# Recognition of Campylobacter Cas2 by a nanobody

The surface covered by this nanobody lay on the CRISPR-associated endoribonuclease Cas2 from Campylobacter. It comprised two helical stretches, a neighbouring strand and several loop residues, including some near the C-terminus.

Target sequence: MNLIICYDVCKTKRRNKLAALLESYGLRANYSVFELDVSERIYAELKQCIARIIEPKTDKVLFYRICKTCMAKSESLGEGEIFRSPGTYV

Starting nanobody: EVQLVESGGGLVQPGGSLRLSCAASGFFGYGGFLSWVRQAPGKGLEWIGRISYGGGTKYNPSLKSLVTISRDNSKNTLYLQMNSLRAEDTATYYCARYEVIDDEFDYWGQGTTVTVSS

Predicted structure:
């Protein structure tokens, strides 16, 4: 399934750890935005990991599920690419 | 579940090059950072570097000019390119996954042996 994860995390230590976690699961689309393509099982595990990092009183994490049809109709301006395919990285 | 299997080791002459592979099975390139670690005979573990899902790399500064880490997410495969090999690069090379939450390597391959000798 395709996910967009957006976060607003005030404390630098927590924000950096959350970013590192999300980098291990997907691609950064913007400063606080990640795009993921994961199974339901991996999503459940990821939510548990995120819950162990954030402070619920101050931090915000939003999870948007994107269907394939909606993703195909999505647009960008500038140099961005929406939901880049897995690739070869050097 | 995660399984990591290294390949591509062998005998190589000083000054030569070698490319190691790590086949990751049981996952789709998610979770943690895929890493290379080596152990010379009778020595401790030496971290070589790691790569994120999106291709971001970090290297051991003493090895940075000699190695390149890459990955192919469509094949769930991690690579280590080594150049200008020397006798001191003789080691067992391991593929491992660094887990972010607990700051530890939680999965290890069996290793592949590289021997640099005339």
């Amino acid at each position: 399934m395709n996910l967009i994860i957006c976060y607003d995390v005030c404390k630098t230590k927590r924000r950096n750890k959350l970013a590192a976690l999300l980098e291990s699961y997907g691609l950064r689309a913007n400063y606080s935005v990640f795009e993921l393509d994961v199974s339901e099982r991996i999503y459940a595990e990821l939510k548990q990991c995120i819950a162990r990092i954030i402070e619920p009183k101050t931090d915000k994490v939003l999870f948007y599920r994107i269907c394939k049809t909606c993703m195909a109709k999505s647009e960008s301006l500038g140099e961005g690419e929406i939901f880049r395919s897995p690739g070869t990285y050097v | 579940e995660v399984q990591l299997v290294e390949s591509g080791g062998g005998l190589v002459q000083p000054g030569g090059s070698l490319r190691l592979s790590c086949a990751a099975s049981g996952f789709f390139g998610y979770g943690g950072f895929l890493s290379w670690v080596r152990q010379a005979p009778g020595k401790g573990l030496e971290w070589i570097g790691r790569i994120s899902y999106g291709g971001g790399t970090k290297y051991n500064p003493s090895l940075k000019s000699l190695v390149t880490i890459s990955r192919d997410n469509s094949k769930n495969t991690l690579y280590l390119q080594m150049n200008s090999l020397r006798a001191e690069d003789t080691a067992t090379y391991y593929c491992a996954r660094y887990e972010v939450i607990d700051d530890e390597f939680d999965y290890w391959g069996q290793g592949t042996t590289v021997t640099v000798s005339s």

Residues are numbered sequentially along each chain, without an antibody numbering scheme. Every structure and every verdict on binding came from prediction, not measurement.

In the starting design, the binder's CDR1 loop lay across target Ala20, Glu23, Ser24 and Tyr25. CDR3 packed against both helical stretches and formed salt bridges with target Lys17 and Arg52, while the framework touched target Pro86 and Tyr89. Each mutant was made from the best design so far, the current lead, and compared with it.

## 1. Gly32→Ser/Val100→Tyr

In CDR1, the Gly32 backbone hydrogen-bonded to target Ser24. In CDR3, Val100 rested against target Lys17, Ala20 and Leu21. Given these swaps, the model expected greatly diminished binding, and the starting design was kept. No reliable pose emerged. Tyrosine may have been too bulky to sit against the helix, although the serine could also have contributed.

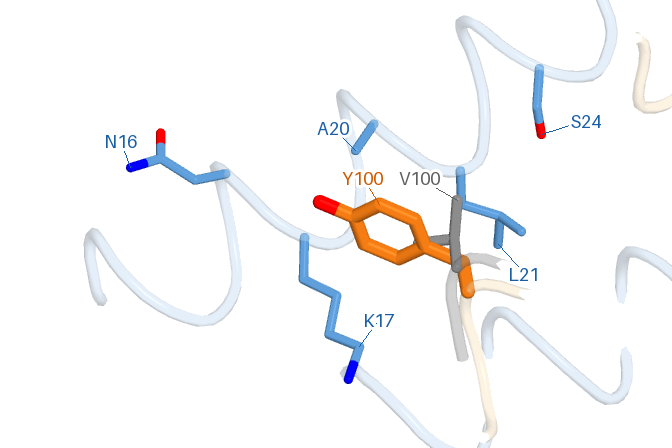
Val100→Tyr, laid onto the earlier design's pose near target Lys17, Ala20 and Leu21, with the old side chain gray, the new one orange and target residues blue. Each close-up shows one of several predicted models, with close polar atoms joined by dashes; the discussion ignores those that don't recur across predictions.

## 2. Gly54→Glu/Asp103→Asn

Gly54 in CDR2 grazed target Leu27, and Asp103 in CDR3 formed a salt bridge with target Lys17. The predicted effect of the pair was unfavorable for binding, and neither was retained. The mutant could not be placed with confidence. Neutralizing the aspartate and setting a charge beside leucine were both plausible costs.

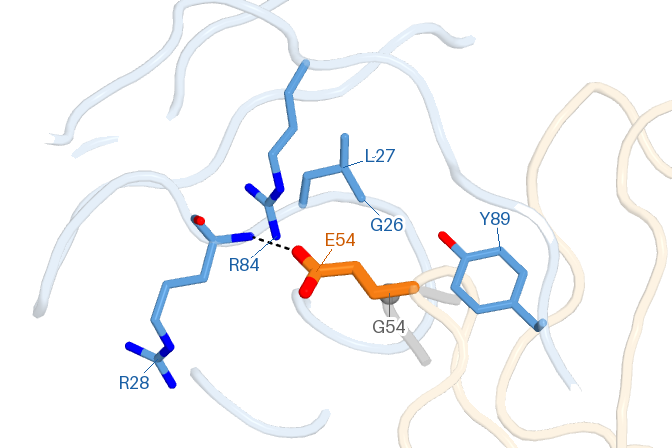
Gly54→Glu with target Gly26, Leu27, Arg28, Arg84 and Tyr89.

## 3. Gly54→Ile

This swap gave a branched, nonpolar side chain to the CDR2 glycine that skimmed target Leu27. Predicted affinity went sharply up, and the mutant became the current lead. Ile54 packed against target Gly26 and Leu27, and binder Ser52 met target Ser24. The new hydrophobic contact apparently outweighed the loss of the salt bridge between binder Asp102 and target Arg52.

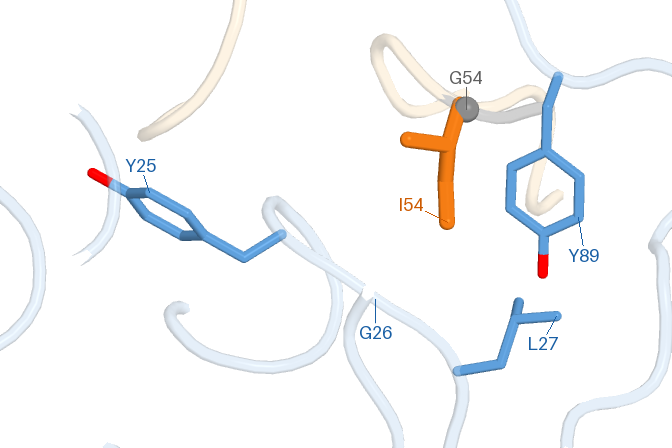
Gly54→Ile, with the old binder laid onto the new pose near target Tyr25, Gly26, Leu27 and Tyr89.

## 4. Tyr30→Asn

Tyr30 in CDR1 lay against target Tyr25, Val38 and Ile42. Relative to the current lead, the mutant's computed affinity was greatly lowered, and the swap was dropped. Asn30 only brushed target Tyr25 and Ile42. A polar amide may have been a poor neighbour for this nonpolar patch, giving up contact with water for little return.

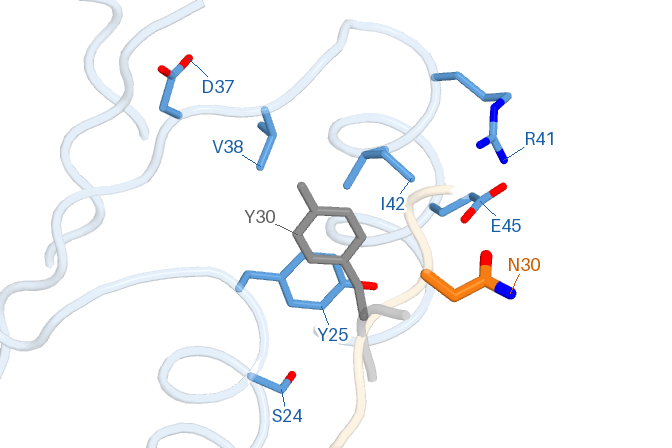
Tyr30→Asn with target Tyr25, Val38 and Ile42.

## 5. Phe33→Leu/Gly56→Met

Phe33 in CDR1 covered target Glu23 and Ser24, while Gly56 in CDR2 scarcely reached target Leu27. The mutant was predicted to bind far less tightly than the current lead and was set aside.

Leu33 kept only target Ser24, and Met56 found no lasting partner. The binder shifted, bringing its Phe28 and Tyr53 onto the target but undoing the packing of its Tyr30. Losing the flat ring may have loosened CDR1, though neither swap was tested alone.

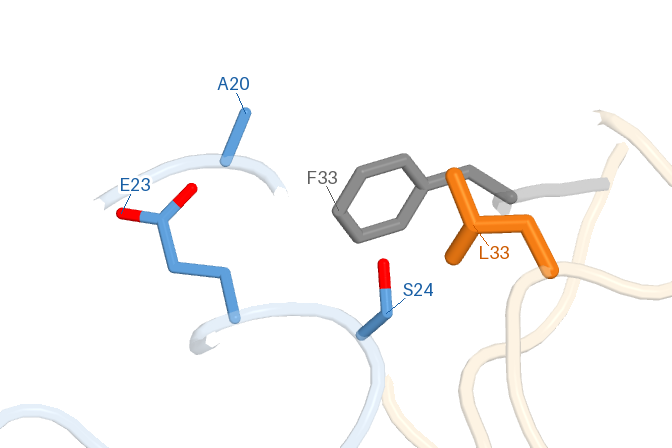
Phe33→Leu with target Ala20, Glu23 and Ser24.

## 6. Ser52→Arg

Binder Ser52, in CDR2, sat against target Ser24. Given arginine here, the model expected much weaker binding, so serine stayed. No dependable pose was obtained. Although target Glu23 offered an opposite charge nearby, there was probably too little room for so long a side chain.

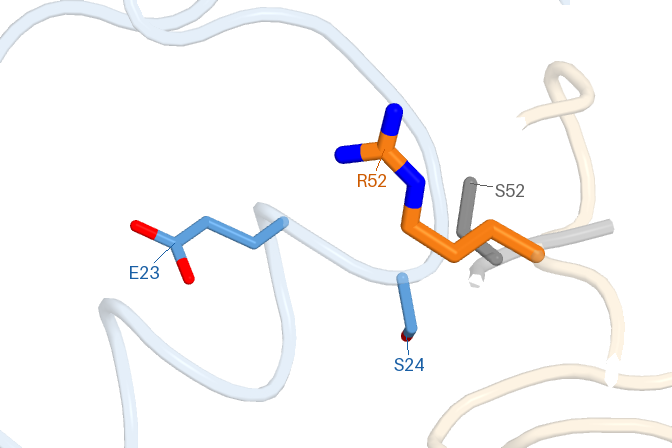
Binder Ser52→Arg with target Glu23 and Ser24.

## 7. Tyr30→Gly/Gly32→Val

Both swaps fell in CDR1, where Tyr30 contacted target Tyr25, Val38 and Ile42, and Gly32 lightly touched target Ser24. Their computed effect was favorable for binding, and both passed into the current lead.

Gly30 and Val32 made only glancing contacts, and binder Ile101 lost target Cys49, so the contacts did not explain the gain. Moving the flexible glycine may have let the loop adopt a less strained shape.

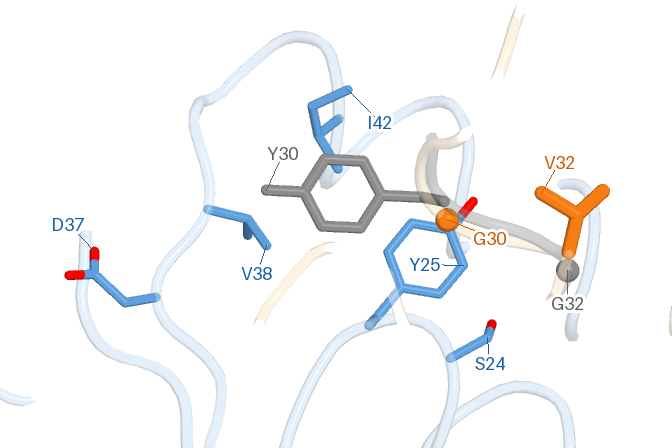
Tyr30→Gly/Gly32→Val with target Ser24, Tyr25, Val38 and Ile42.

## 8. Gly29→Arg/Val100→Pro

Gly29 in CDR1 grazed target Ser24, and Val100 in CDR3 rested on target Ala20 and Leu21. Predicted affinity went steeply down, leaving the lead unchanged.

Arg29 made no stable contact, and Pro100 retained only target Ala20. Binder Ile101 gained target Leu21 and Cys49 but lost Ile53. Proline may have distorted CDR3, or replacing glycine may have constrained CDR1.

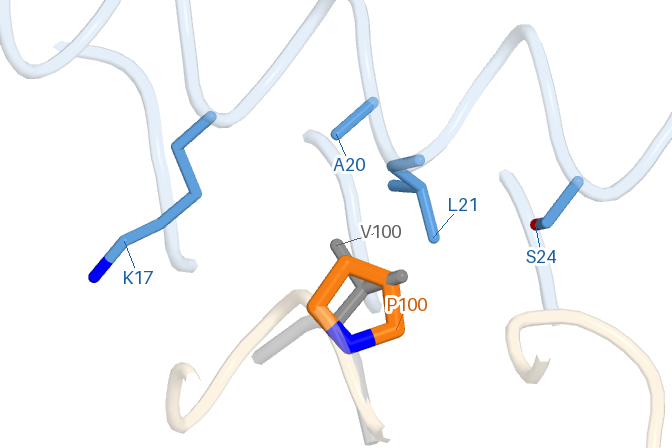
Val100→Pro with target Lys17, Ala20, Leu21 and Ser24.

## 9. Ile54→Leu/Ile101→Met

Ile54 in CDR2 packed against target Gly26 and Leu27. Ile101 in CDR3 touched target Ile53 and hydrogen-bonded through its backbone to target Lys17. Relative to the current lead, modelled affinity was raised, and both swaps were carried forward.

Leu54 added target Pro86, while Met101 kept the earlier contacts and added target Leu21, Cys49 and Arg52. Binder Ser52 left target Ser24, but binder Ile51 met target Val90, and framework Ser70 and Arg71 gained hydrogen bonds to target Tyr89 and Val90, respectively. Flexible methionine plausibly fitted better between the helices, and leucine may have helped seat the target's tail. Their contributions could not be separated.

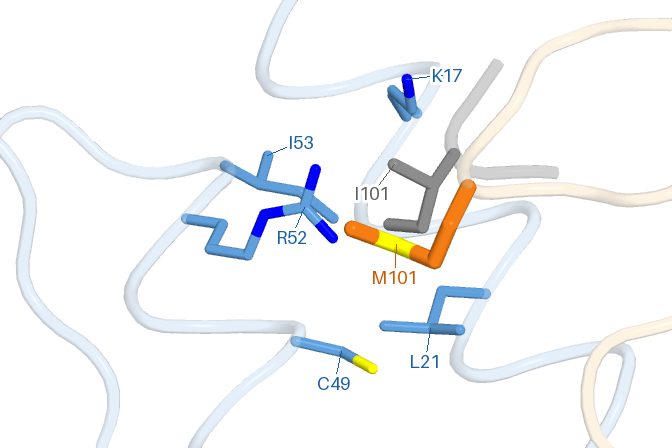
Ile101→Met with target Lys17, Leu21, Cys49, Arg52 and Ile53.

## 10. Arg50→Glu/Gly55→Met

In CDR2, Arg50 formed a salt bridge with target Glu23, and Gly55 brushed target Val90. The mutant complex was predicted to hold less tightly than that of the current lead, which was retained.

Neither new side chain engaged the target steadily. Binder Lys58 took over the salt bridge, but binder Ile51 and Ser70 lost their hold on target Val90 and Tyr89. Charge repulsion near target Glu23 and a loosened tail were both possible causes.

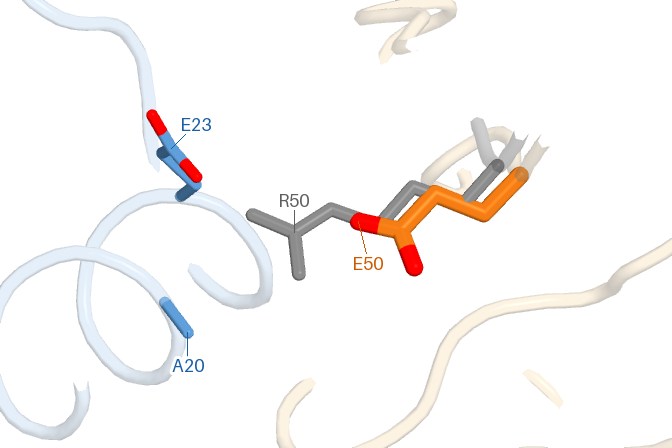
Arg50→Glu with target Ala20 and Glu23.

## 11. Gly55→Ile/Val100→Leu

Gly55 in CDR2 lay at the edge of target Val90, and Val100 in CDR3 contacted target Ala20 and Leu21. With both enlarged, the model expected severely diminished binding, and the pair was discarded. No trustworthy pose was found. Isoleucine may have strained the glycine-rich CDR2 loop, or leucine, which branches farther from the backbone than valine, may have fitted the helix poorly.

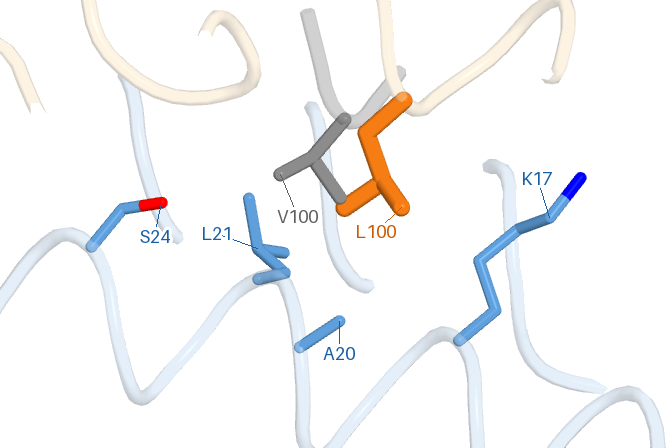
Val100→Leu with target Lys17, Ala20, Leu21 and Ser24.

## 12. Ile51→Val/Leu54→Asn

Within CDR2, Ile51 touched target Val90, and Leu54 covered target Gly26, Leu27 and Pro86. The predicted effect on binding was unfavorable, and the lead stood.

Val51 fell out of steady contact, Asn54 lost target Pro86, and binder Ser70 no longer packed against target Tyr89. Both swaps removed nonpolar surface near the target's tail, a likely reason for the decline.

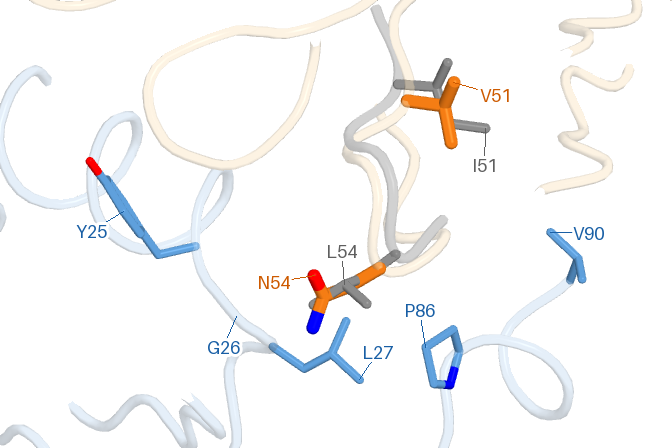
Ile51→Val/Leu54→Asn with target Gly26, Leu27, Pro86 and Val90.

## 13. Val100→Ile

This swap added one carbon to the CDR3 valine lying on target Ala20 and Leu21. Computed affinity stayed about flat, and the lead kept valine. Ile100 touched the same residues. Its shared branching at the β-carbon probably preserved the fit, while the extra carbon found no new partner.

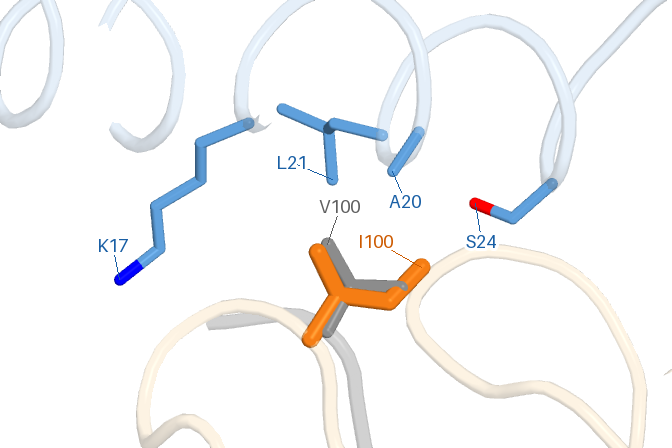
Val100→Ile with target Lys17, Ala20, Leu21 and Ser24.

## 14. Gly30→Ile/Arg50→Trp

Gly30 in CDR1 skimmed target Ser24 and Tyr25, while Arg50 in CDR2 paired with target Glu23. Relative to the current lead, predicted affinity was greatly lowered, and neither swap was kept.

Ile30 packed against target Tyr25, Glu45 and Leu46, and CDR2 gained some packing nearby, but Trp50 had no steady partner. Binder Ile51, Ser70 and Met101 lost packing against target Val90, Tyr89 and Leu21, respectively. The additions apparently could not repay these losses and the missing salt bridge.

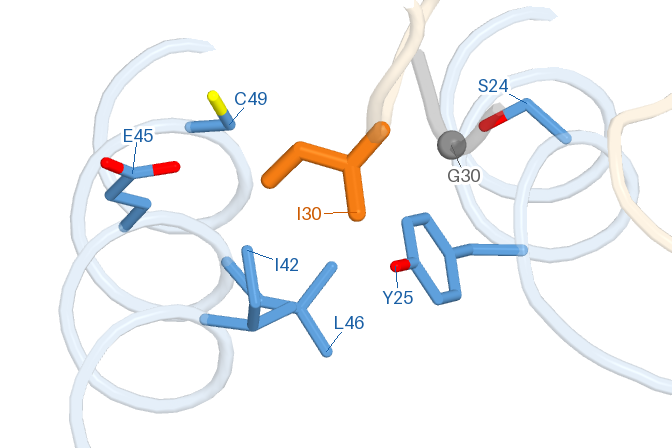
Gly30→Ile with target Tyr25, Glu45 and Leu46.

## 15. Gly29→Gln/Phe33→Trp

In CDR1, Gly29 just reached target Ser24, and Phe33 spanned target Ala20, Glu23 and Ser24. The modelled complex held far less tightly than that of the current lead, and the mutant was dropped.

Gln29 remained peripheral, and Trp33 lost target Glu23. Binder Ile51 left target Val90, although new contacts included target Phe83 and Thr88. The larger ring may have sat awkwardly on the helix, but a cost from replacing glycine could not be excluded.

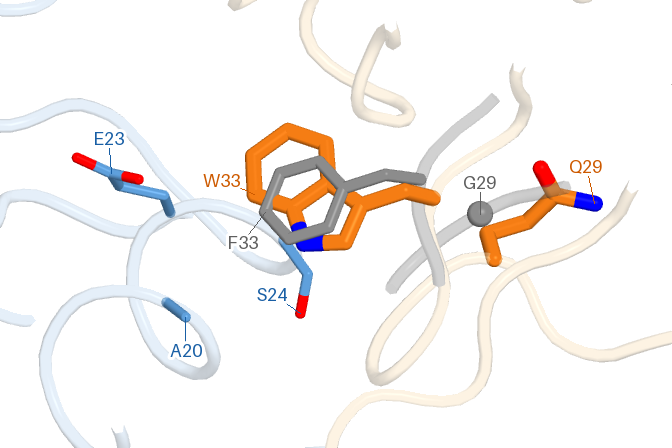
Gly29→Gln/Phe33→Trp with target Ala20, Glu23 and Ser24.

## 16. Gly31→Tyr/Val32→Leu

The backbone of Gly31 in CDR1 hydrogen-bonded to target Ser24, which binder Val32 grazed. Given these swaps, the model expected greatly diminished binding, and the lead was retained.

Tyr31 kept the hydrogen bond and added target Tyr25, while Leu32 stayed marginal. The binder shifted: its Tyr53 and Leu54 met target Tyr89, but Leu54 left target Leu27, Ile51 left target Val90, and Ser70 lost its hydrogen bond. Added bulk in CDR1 probably displaced the binder.

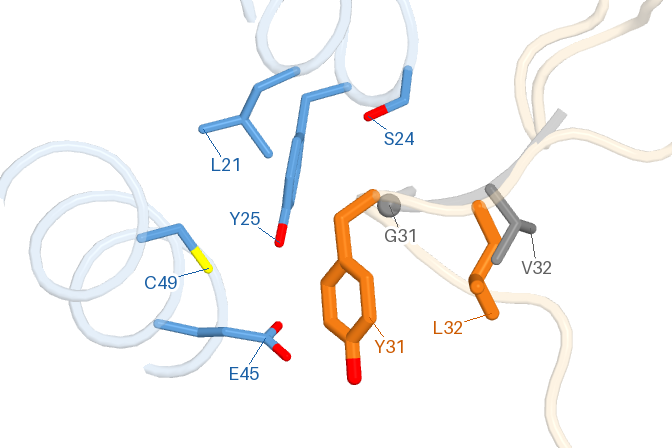
Gly31→Tyr/Val32→Leu with target Leu21, Ser24 and Tyr25.

## The final design and the preferences of Cas2

The best design overall was mutant 9, predicted to bind far better than the start. It differed from that sequence by Tyr30→Gly/Gly32→Val/Gly54→Leu/Ile101→Met, and its interface was modelled with confidence.

Final nanobody: EVQLVESGGGLVQPGGSLRLSCAASGFFGGGVFLSWVRQAPGKGLEWIGRISYLGGTKYNPSLKSLVTISRDNSKNTLYLQMNSLRAEDTATYYCARYEVMDDEFDYWGQGTTVTVSS

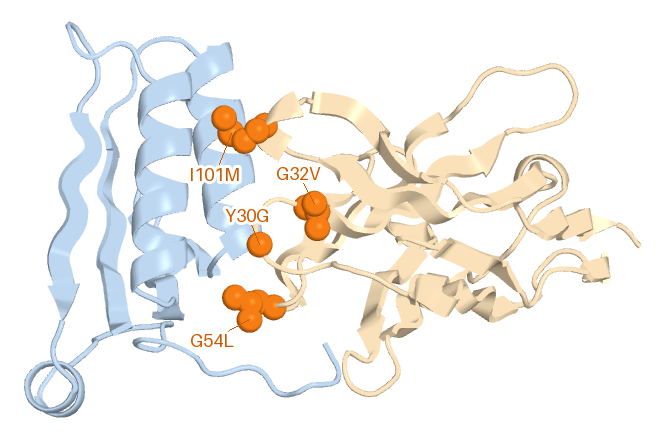
The whole final complex, with the target pale blue, the binder pale orange and the side chains that differ from the start as orange spheres.

The predictions favored an aliphatic side chain at binder position 54, against target Gly26 and Leu27. Isoleucine there gave the only gain traceable to a single swap. In CDR3 they favored β-branched valine or isoleucine at 100, over target Ala20 and Leu21, and, together with Leu54, methionine at 101 reaching between the helices.

The preferred interface also placed binder Phe33 across target Ala20, Glu23 and Ser24, paired positively charged binder Arg50 with target Glu23, and bonded the binder's Gly31 backbone to target Ser24. Binder Ile51, framework residues 70 to 73 and framework Tyr79 held the target's tail, Thr88 to Val90, through packing and hydrogen bonds.

The predictions disfavored asparagine at binder position 30 and arginine at 52. Paired swaps argued, less conclusively, against polar residues at 54, against tyrosine, proline or leucine at 100, against replacing Phe33 or Arg50, and against enlarging the glycines at 29, 31, 55 and 56. New local contacts were generally not favored when they came with a weaker modelled grip on the target's tail.